The target is Phage related protein from Bartonella bovis.

Target sequence: MSNVIPWIRFYLDDWASGTGGMTPEQRGIYIMLLICMYDKKSPVKEDFKTLARVCNCTEKKLATVVDYLIKNDKLVQTNEGLWNLRVEEELKEAAFIQEQEENYGN

Starting minibinder sequence: GANESNKNVVVISIDELKRKASEAMDQARDEMKESGLSSPSGEFDDEAFDLFADTFMDLLKKKLAE

The two are predicted to dock like this:
């Protein structure tokens, strides 16, 4: 089990701007799902039973919010599950920085 | 020097992000209990979840800015 800890950049103003039109429930579920994606470093399966437990909400609420997030381009569906392009960018950036440090003398 | 650009950027490990989120979640649950809105089953109904989620996000934002 690899437990490499990439450092990521979390831009608070971009988060606020990107979620400004969301209800508290939409925003809360969104960030919890993003954290799951960061933790797994890959798409999270659309297992609403498990995800609802992680998000402390009902499966019905989760399904409704996930549908909203997909329609508003905050989540993308892949064959491997729910994903987010910003998470992908930040993980690639972190991997690139780590590679540069190894080449530069790490 | 981390705030030279003043972009409110947090550079954080994924483990630390998870820890701060877990702490914010635990604290939000405590605040819900203090407000009489705790859930014995661990699931909040729609109205209680709105308050829980808002509380959680405020706490997480604060922890990330520390």
């Amino acid at each position: 089990m690899s437990n490499v800890i990439p450092w990521i950049r979390f831009y608070l103003d971009d988060w606020a701007s990107g979620t400004g039109g969301m209800t508290p429930e939409q925003r809360g579920i969104y960030i919890m799902l993003l954290i799951c994606m960061y933790d797994k470093k890959s798409p999270v399966k659309e297992d609403f039973k498990t995800l609802a437990r992680v998000c402390n909400c009902t499966e019905k609420k989760l399904a409704t919010v996930v549908d909203y997030l997909i329609k508003n381009d905050k989540l993308v569906q892949t064959n491997e599950g729910l994903w987010n392009l910003r998470v992908e960018e930040e993980l690639k950036e972190a991997a690139f920085i780590q590679e540069q440090e190894e080449n530069y003398g790490n | 020097g981390a705030n030279e650009s003043n972009k409110n950027v947090v550079v954080i490990s994924i483990d630390e992000l998870k820890r701060k989120a877990s702490e914010a979640m635990d604290q939000a649950r405590d605040e819900m209990k203090e407000s009489g809105l705790s859930s014995p089953s661990g699931e909040f109904d729609d109205e209680a979840f709105d308050l829980f989620a808002d509380t959680f996000m405020d706490l997480l934002k604060k922890k990330l800015a520390e």

All structures and binding outcomes described here are computed predictions, not measurements.

## Variant 1: Gly42Ala

On a first look, Gly42Ala seems neutral for predicted binding. Glycine in this binder loop only grazes the target's Asn56, and alanine does the same, so the added methyl group finds nothing new to hold. The starting sequence remains the working design, the best so far and the basis for the next comparison.

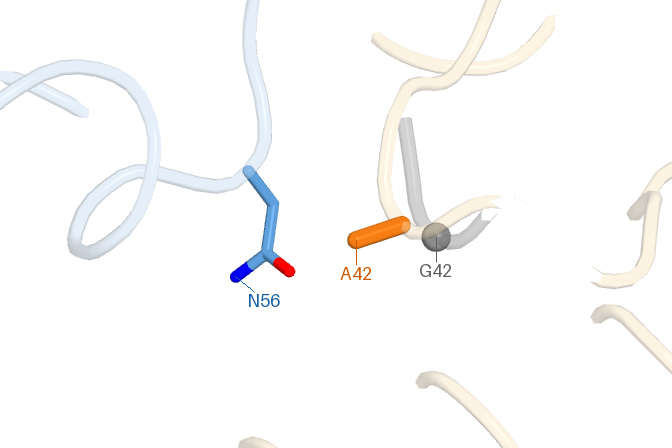
Gly42Ala beside target Asn56, with the old residue in gray, the new one in orange and the target in blue. Only one of the repeated predictions is pictured each time, with dashes for its possible hydrogen bonds; only those that persist from model to model count as bonds in the text.

## Variant 2: Ser13Thr

With Ser13Thr, the target is expected to be bound about as well as by the working design. Serine, on the binder's strand, rests against target Trp7. Threonine keeps the hydroxyl and adds a methyl branch, but makes only glancing contact with target Pro6 and Trp7. Ser13 stays.

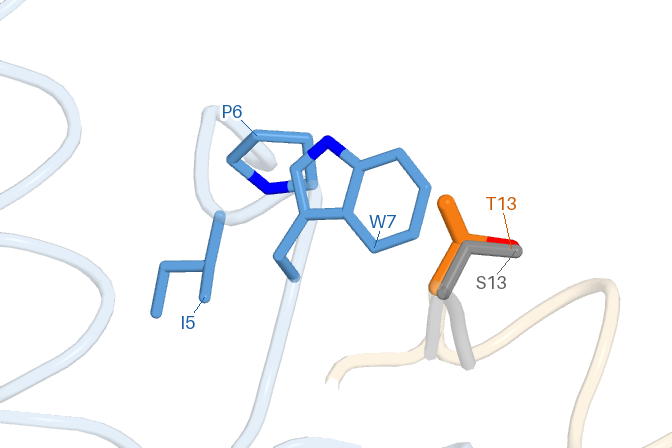
Ser13Thr with target Ile5, Pro6 and Trp7.

## Variant 3: Glu4Val + Glu16Asp + Ala53Tyr

In the Glu4Val + Glu16Asp + Ala53Tyr variant, the modelled interaction is strengthened. Binder positions 4, in a loop, and 16, in the first helix, make no lasting contact with the target before or after. In the second helix, Ala53 scarcely reaches target Pro24, Glu25 and Gly28. Tyrosine packs against these and Ile29, and hydrogen-bonds to the backbone of target Cys55 and Asn56. Nearby, binder Phe56 gains contact with target Gly28, while binder Phe49 gives up target Ile29 and Asn56.

A glycine in a target helix leaves room for a ring, and tyrosine adds a polar tip that can engage exposed backbone. It is the likeliest source of the gain, though the substitutions are not tested separately. All three enter the working design.

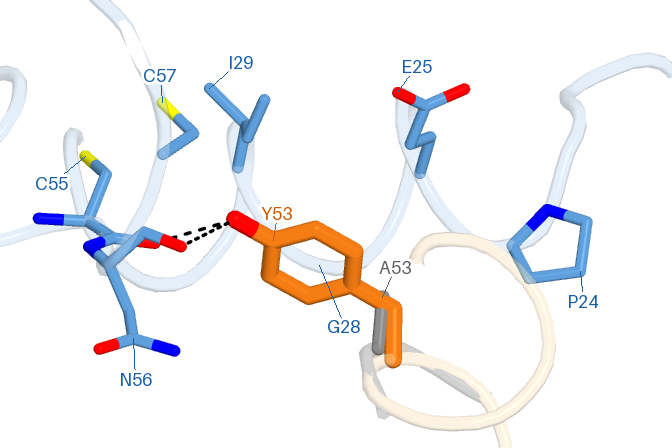
Ala53Tyr among target Pro24, Glu25, Gly28, Ile29, Cys55 and Asn56.

## Variant 4: Met25His

Against the working design, Met25His is predicted to bind worse. Methionine reaches from the binder's first helix to target Met32 and Asn56, whereas histidine keeps only Asn56. That target residue also loses its packing with binder Phe52 and its backbone hydrogen bond with binder Tyr53. A flexible, nonpolar chain probably fits beside Met32 better than a rigid, polar ring. Met25 is retained.

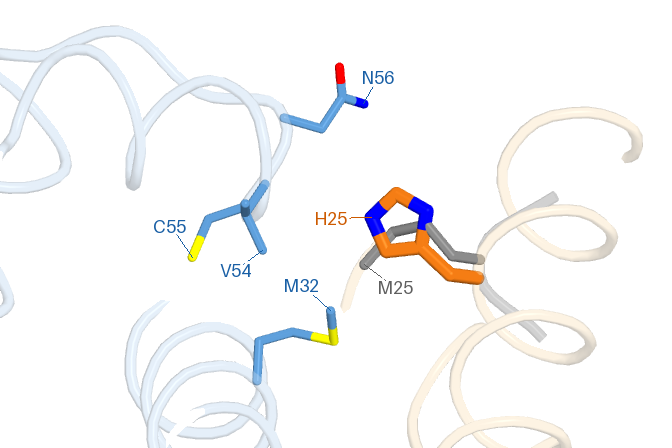
Met25His with target Met32, Val54, Cys55 and Asn56.

## Variant 5: Lys7Glu + Leu17Tyr + Pro40Tyr

Given Lys7Glu + Leu17Tyr + Pro40Tyr, predicted binding drops. In the binder's loops, position 7 loses a faint contact with target Asp13, and position 40 stays clear of the target. In the first helix, Leu17 lies against target Ile35, and tyrosine extends this to Ile8, Phe10, Ile31 and Tyr38. Binder Tyr53 loses its hydrogen bond to target Asn56.

Broader contact thus does not ensure a better design. The cost might lie in placing a hydroxyl among nonpolar groups, bringing a negative charge near target Asp13, or altering the loop at Pro40. This variant cannot distinguish them, and it is set aside.

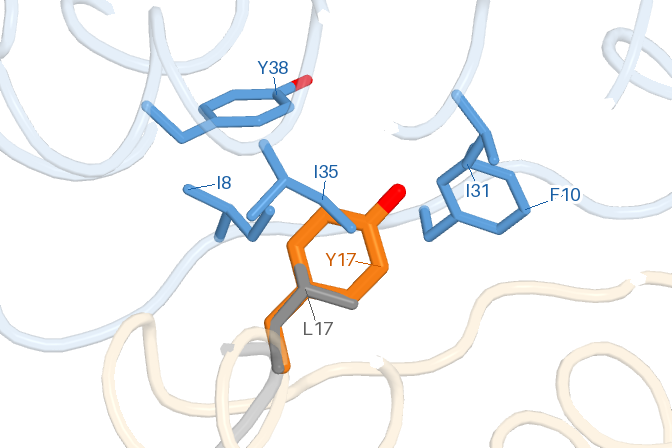
Leu17Tyr among target Ile8, Phe10, Ile31, Ile35 and Tyr38.

## Variant 6: Asn6Tyr + Lys18Val + Ala21Val

The computed verdict on Asn6Tyr + Lys18Val + Ala21Val is unfavorable. Binder loop position 6 has no stable partner in either form. In the first helix, Val18 packs against target Ile35 and Asp39 but cannot replace lysine's salt bridge to Asp39. Val21 firms up alanine's light contact with target Met32 and Ile35.

Meanwhile, binder Phe56 and Met57 lose target Gly28, and binder Tyr53 loses its bond to target Asn56. The missing charge pair and a loosened second helix may outweigh the new packing, although no single substitution can be blamed. None is kept.

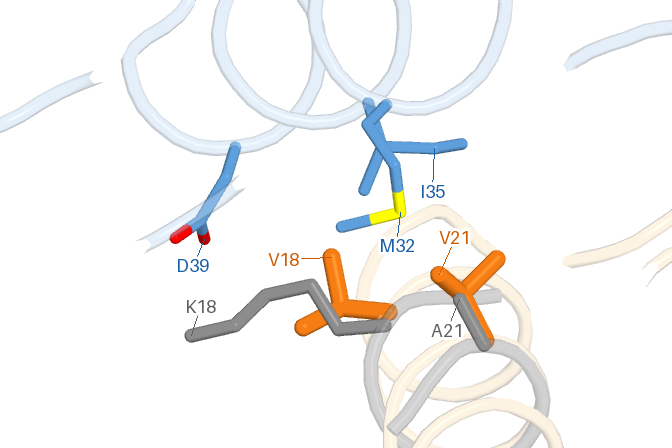
Lys18Val and Ala21Val with target Met32, Ile35 and Asp39.

## Variant 7: Pro40Ser

Pro40Ser appears to make little difference to predicted binding. Neither residue holds a contact with the target from this binder loop, and the backbone restraint of proline seems dispensable here. With no gain, the working design keeps Pro40.

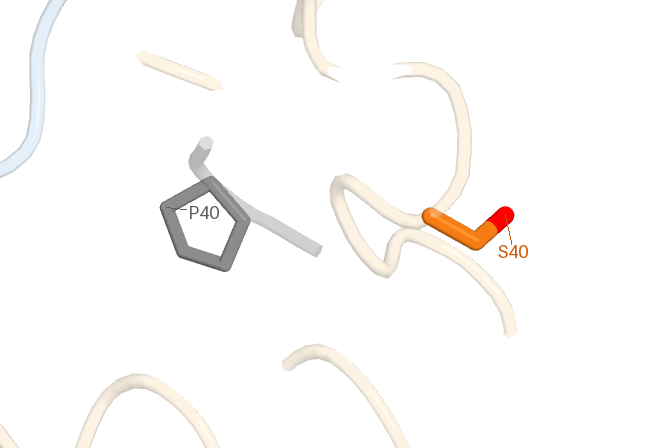
Pro40Ser, with the old binder laid onto the new pose and no target residue near enough to draw.

## Variant 8: Met57Trp

After Met57Trp, the target is predicted to be held about as well as before. Methionine, in the binder's second helix, lies against target Trp15, Gly28 and Ile31. Tryptophan keeps Trp15 but exchanges the others for Arg27. The larger side chain seems to trade one surface for another of similar worth, and Met57 stays.

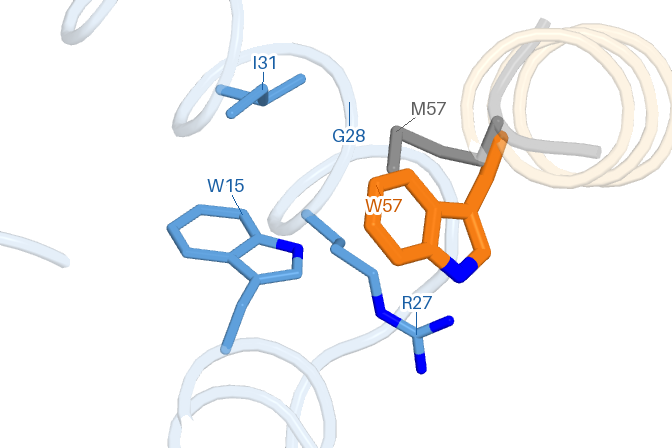
Met57Trp with target Trp15, Arg27, Gly28 and Ile31.

## Variant 9: Leu17Phe

In the Leu17Phe variant, the predicted interaction is stronger. Where leucine meets only target Ile35, phenylalanine also reaches Ile8, Phe10 and Tyr38, spanning a hydrophobic patch between the target's strand and helix. Fuller coverage of that patch is the likely benefit, and Phe17 joins the working design.

Tyrosine reaches much the same residues in the unfavorable Variant 5. That suggests the difficulty there lies with its hydroxyl or the accompanying substitutions, since an aromatic ring is accepted.

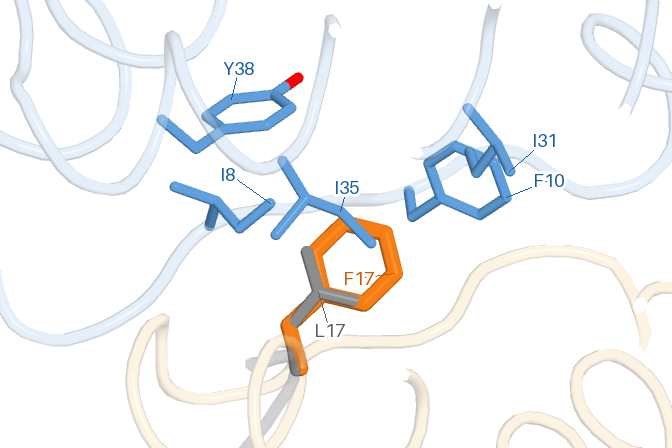
Leu17Phe among target Ile8, Phe10, Ile31, Ile35 and Tyr38.

## Variant 10: Asn8Leu + Met25Tyr + Asp50Gln

Compared with the working design, Asn8Leu + Met25Tyr + Asp50Gln is predicted to bind far worse. Just before the binder's strand, Leu8 keeps the backbone hydrogen bond with target Leu12 and packs against it, but forfeits asparagine's hydrogen bond and packing with target Asp13. In the second helix, Gln50 gives up target Pro24 and replaces a like-charge approach to target Glu25 with a hydrogen bond.

Binder Tyr25 repeats the pattern of His25: contact with target Met32 disappears, as do the Phe52 packing and Tyr53 hydrogen bond from the binder to target Asn56. This casts suspicion on a ring at position 25, though the other substitutions may share the cost. The variant is discarded.

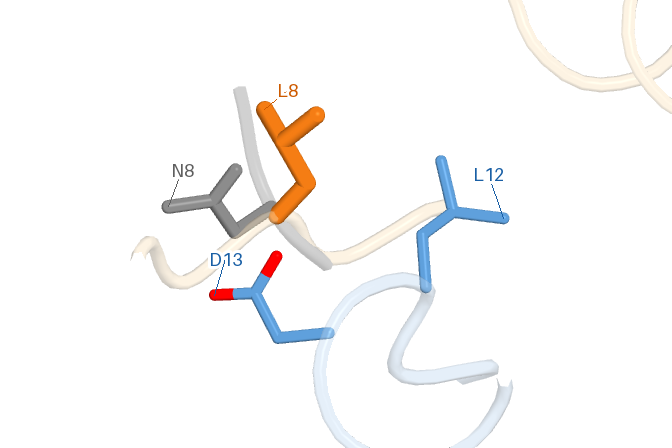
Asn8Leu beside target Leu12 and Asp13.

## Variant 11: Phe49His

With Phe49His, computed binding rises. Phenylalanine, in the binder's second helix, leans on target Cys57 and Lys61. Histidine instead packs against target Glu25 and hydrogen-bonds to it, and binder Asp50 no longer sits close to that like charge. A smaller, less hydrophobic residue may suit this charged part of the site. His49 is carried forward.

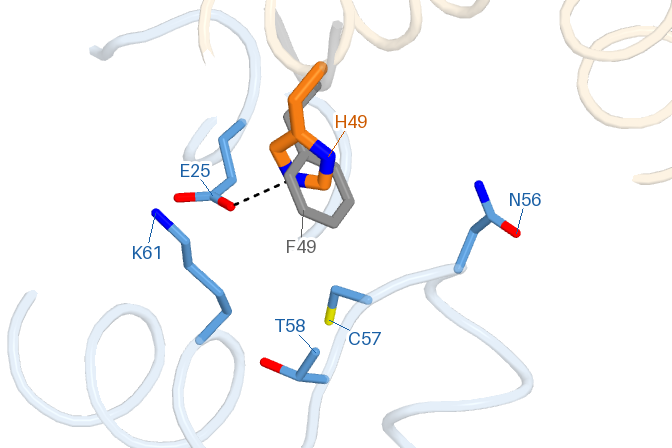
Phe49His with target Glu25, Asn56, Cys57, Thr58 and Lys61.

## Variant 12: Phe56Trp

For Phe56Trp, the prediction is strongly unfavorable. Phenylalanine in the binder's second helix fits against Gly28, Ile31 and Met32 on a target helix, while tryptophan retains only Met32. Binder Met25 also loses target Met32, and binder Met57 loses target Trp15. The indole is probably too large for this space and disturbs the packing of both binder helices. Phe56 remains.

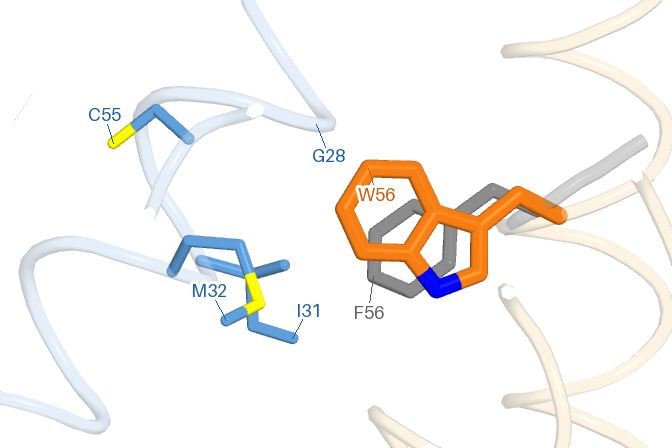
Phe56Trp with target Gly28, Ile31, Met32 and Cys55.

## Variant 13: His49Ala

His49Ala appears to help predicted binding. Alanine gives up histidine's hydrogen bond and packing with target Glu25, which it now only brushes, and binder Ile12 loses packing against target Ile8. The contacts do not explain the gain. They do suggest that histidine's hydrogen bond is unnecessary, and the progression from phenylalanine through histidine to alanine fits a preference for less bulk or for better helix formation. Ala49 enters the working design.

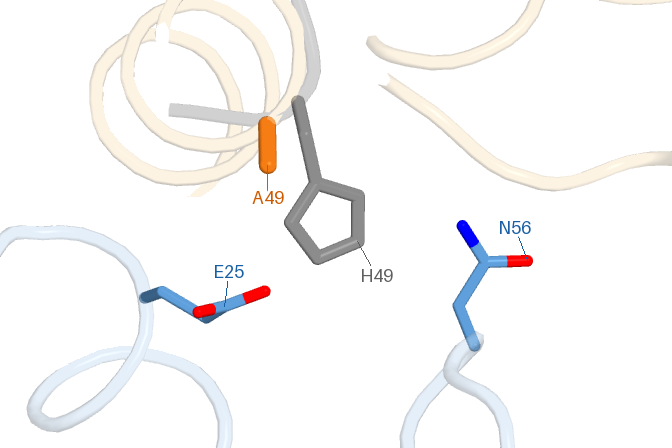
His49Ala beside target Glu25 and Asn56.

## Variant 14: Asp50Asn

Following Asp50Asn, the target is expected to be bound about as well as by the working design. Both residues rest on target Pro24 from the binder's second helix, and asparagine adds a hydrogen bond to the backbone of target Glu25. That bond may do little more than replace one to water. Asp50 is retained.

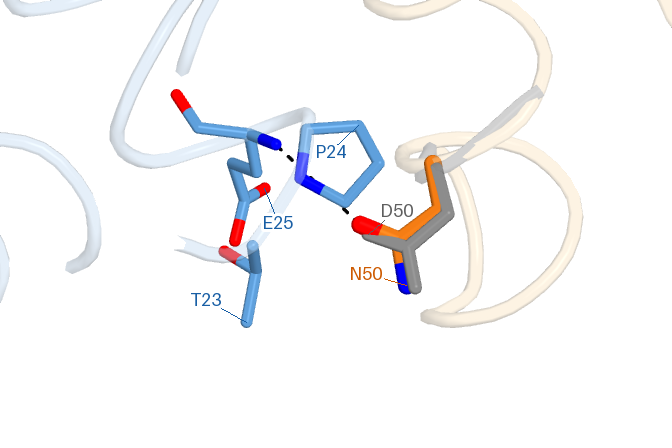
Asp50Asn with target Thr23, Pro24 and Glu25.

## Variant 15: Val9Ile

In the Val9Ile variant, the modelled interaction is preserved. Valine on the binder's strand contacts target Arg9 and Tyr11, while isoleucine contacts only Tyr11. Both are beta-branched residues well suited to a strand, which may matter more here than their exact packing. Val9 stays.

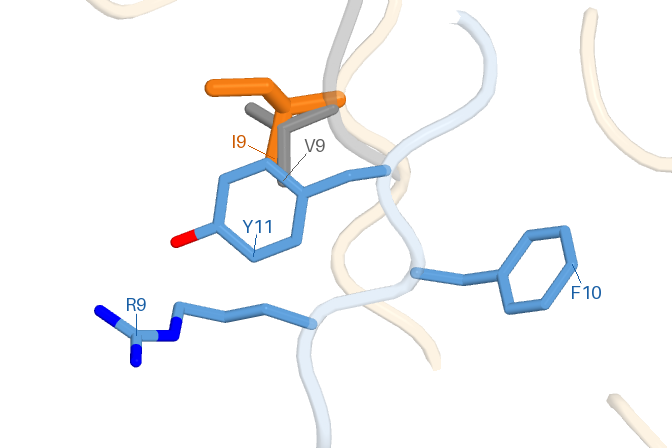
Val9Ile opposite target Arg9, Phe10 and Tyr11.

## Variant 16: Ser41Pro

Set against the working design, Ser41Pro is predicted to bind about equally well. Serine in this binder loop has no persistent target contact. Proline reaches target Asn56, but binder Glu43 loses its contact with target Thr58, and the changes may offset each other. The substitution is not adopted.

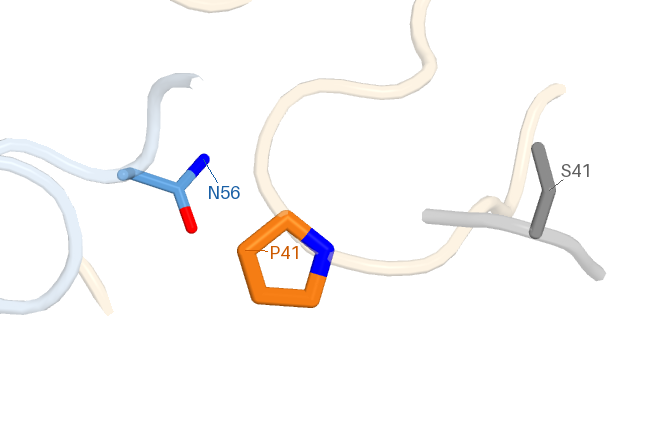
Ser41Pro near target Asn56, with the old binder laid onto the new pose.

## The final design and what the target favors

The best design overall is Variant 13, which carries Glu4Val + Glu16Asp + Leu17Phe + Phe49Ala + Ala53Tyr relative to the start. It is predicted to bind far better than the starting design, and its interface is modelled with confidence.

Final sequence: GANVSNKNVVVISIDDFKRKASEAMDQARDEMKESGLSSPSGEFDDEAADLFYDTFMDLLKKKLAE

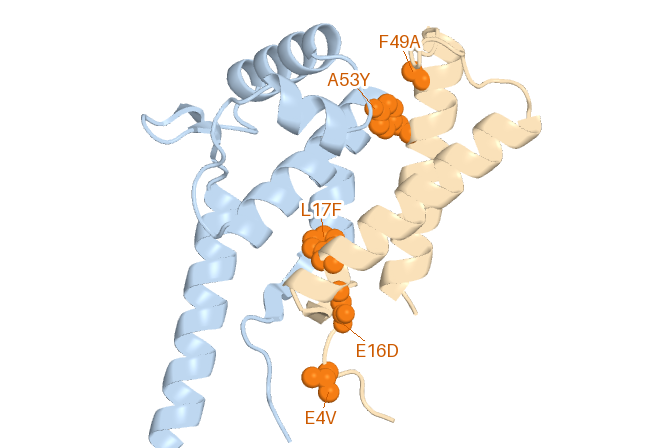
The final complex, with the target in pale blue, the binder in pale orange and the side chains that differ from the start as orange spheres.

The predictions favor a binder that pairs a strand with the target's strand and lays two helices over the adjoining nonpolar surface. Binder Asn8, Val10 and Ile12 make backbone hydrogen bonds with target Leu12, Phe10 and Ile8, respectively. In the first helix, Ile14 and the favored Phe17 cover the patch around target Ile8 and Tyr38, Lys18 supplies a positive charge for target Asp39, and flexible Met25 spans target Met32 and Asn56.

In the second helix, the predictions favor tyrosine at 53, phenylalanine at 56 and a small residue at 49. Both rings lie over target Gly28, and Tyr53 also bonds to the backbone of target Cys55 and Asn56. Its contribution is not isolated, but the bond to Asn56 disappears in most of the variants predicted to bind worse.

The predictions argue against tryptophan at binder position 56 and rings at 25. Less certainly, because the evidence comes from combined substitutions, they argue against removing Asn8 or Lys18 or placing tyrosine at 17. The single substitutions tried at binder positions 9, 13, 40, 41, 42, 50 and 57 change little, even where they add a contact. What the predictions favor is a close fit to the target's hydrophobic patches that leaves the neighboring polar bonds intact.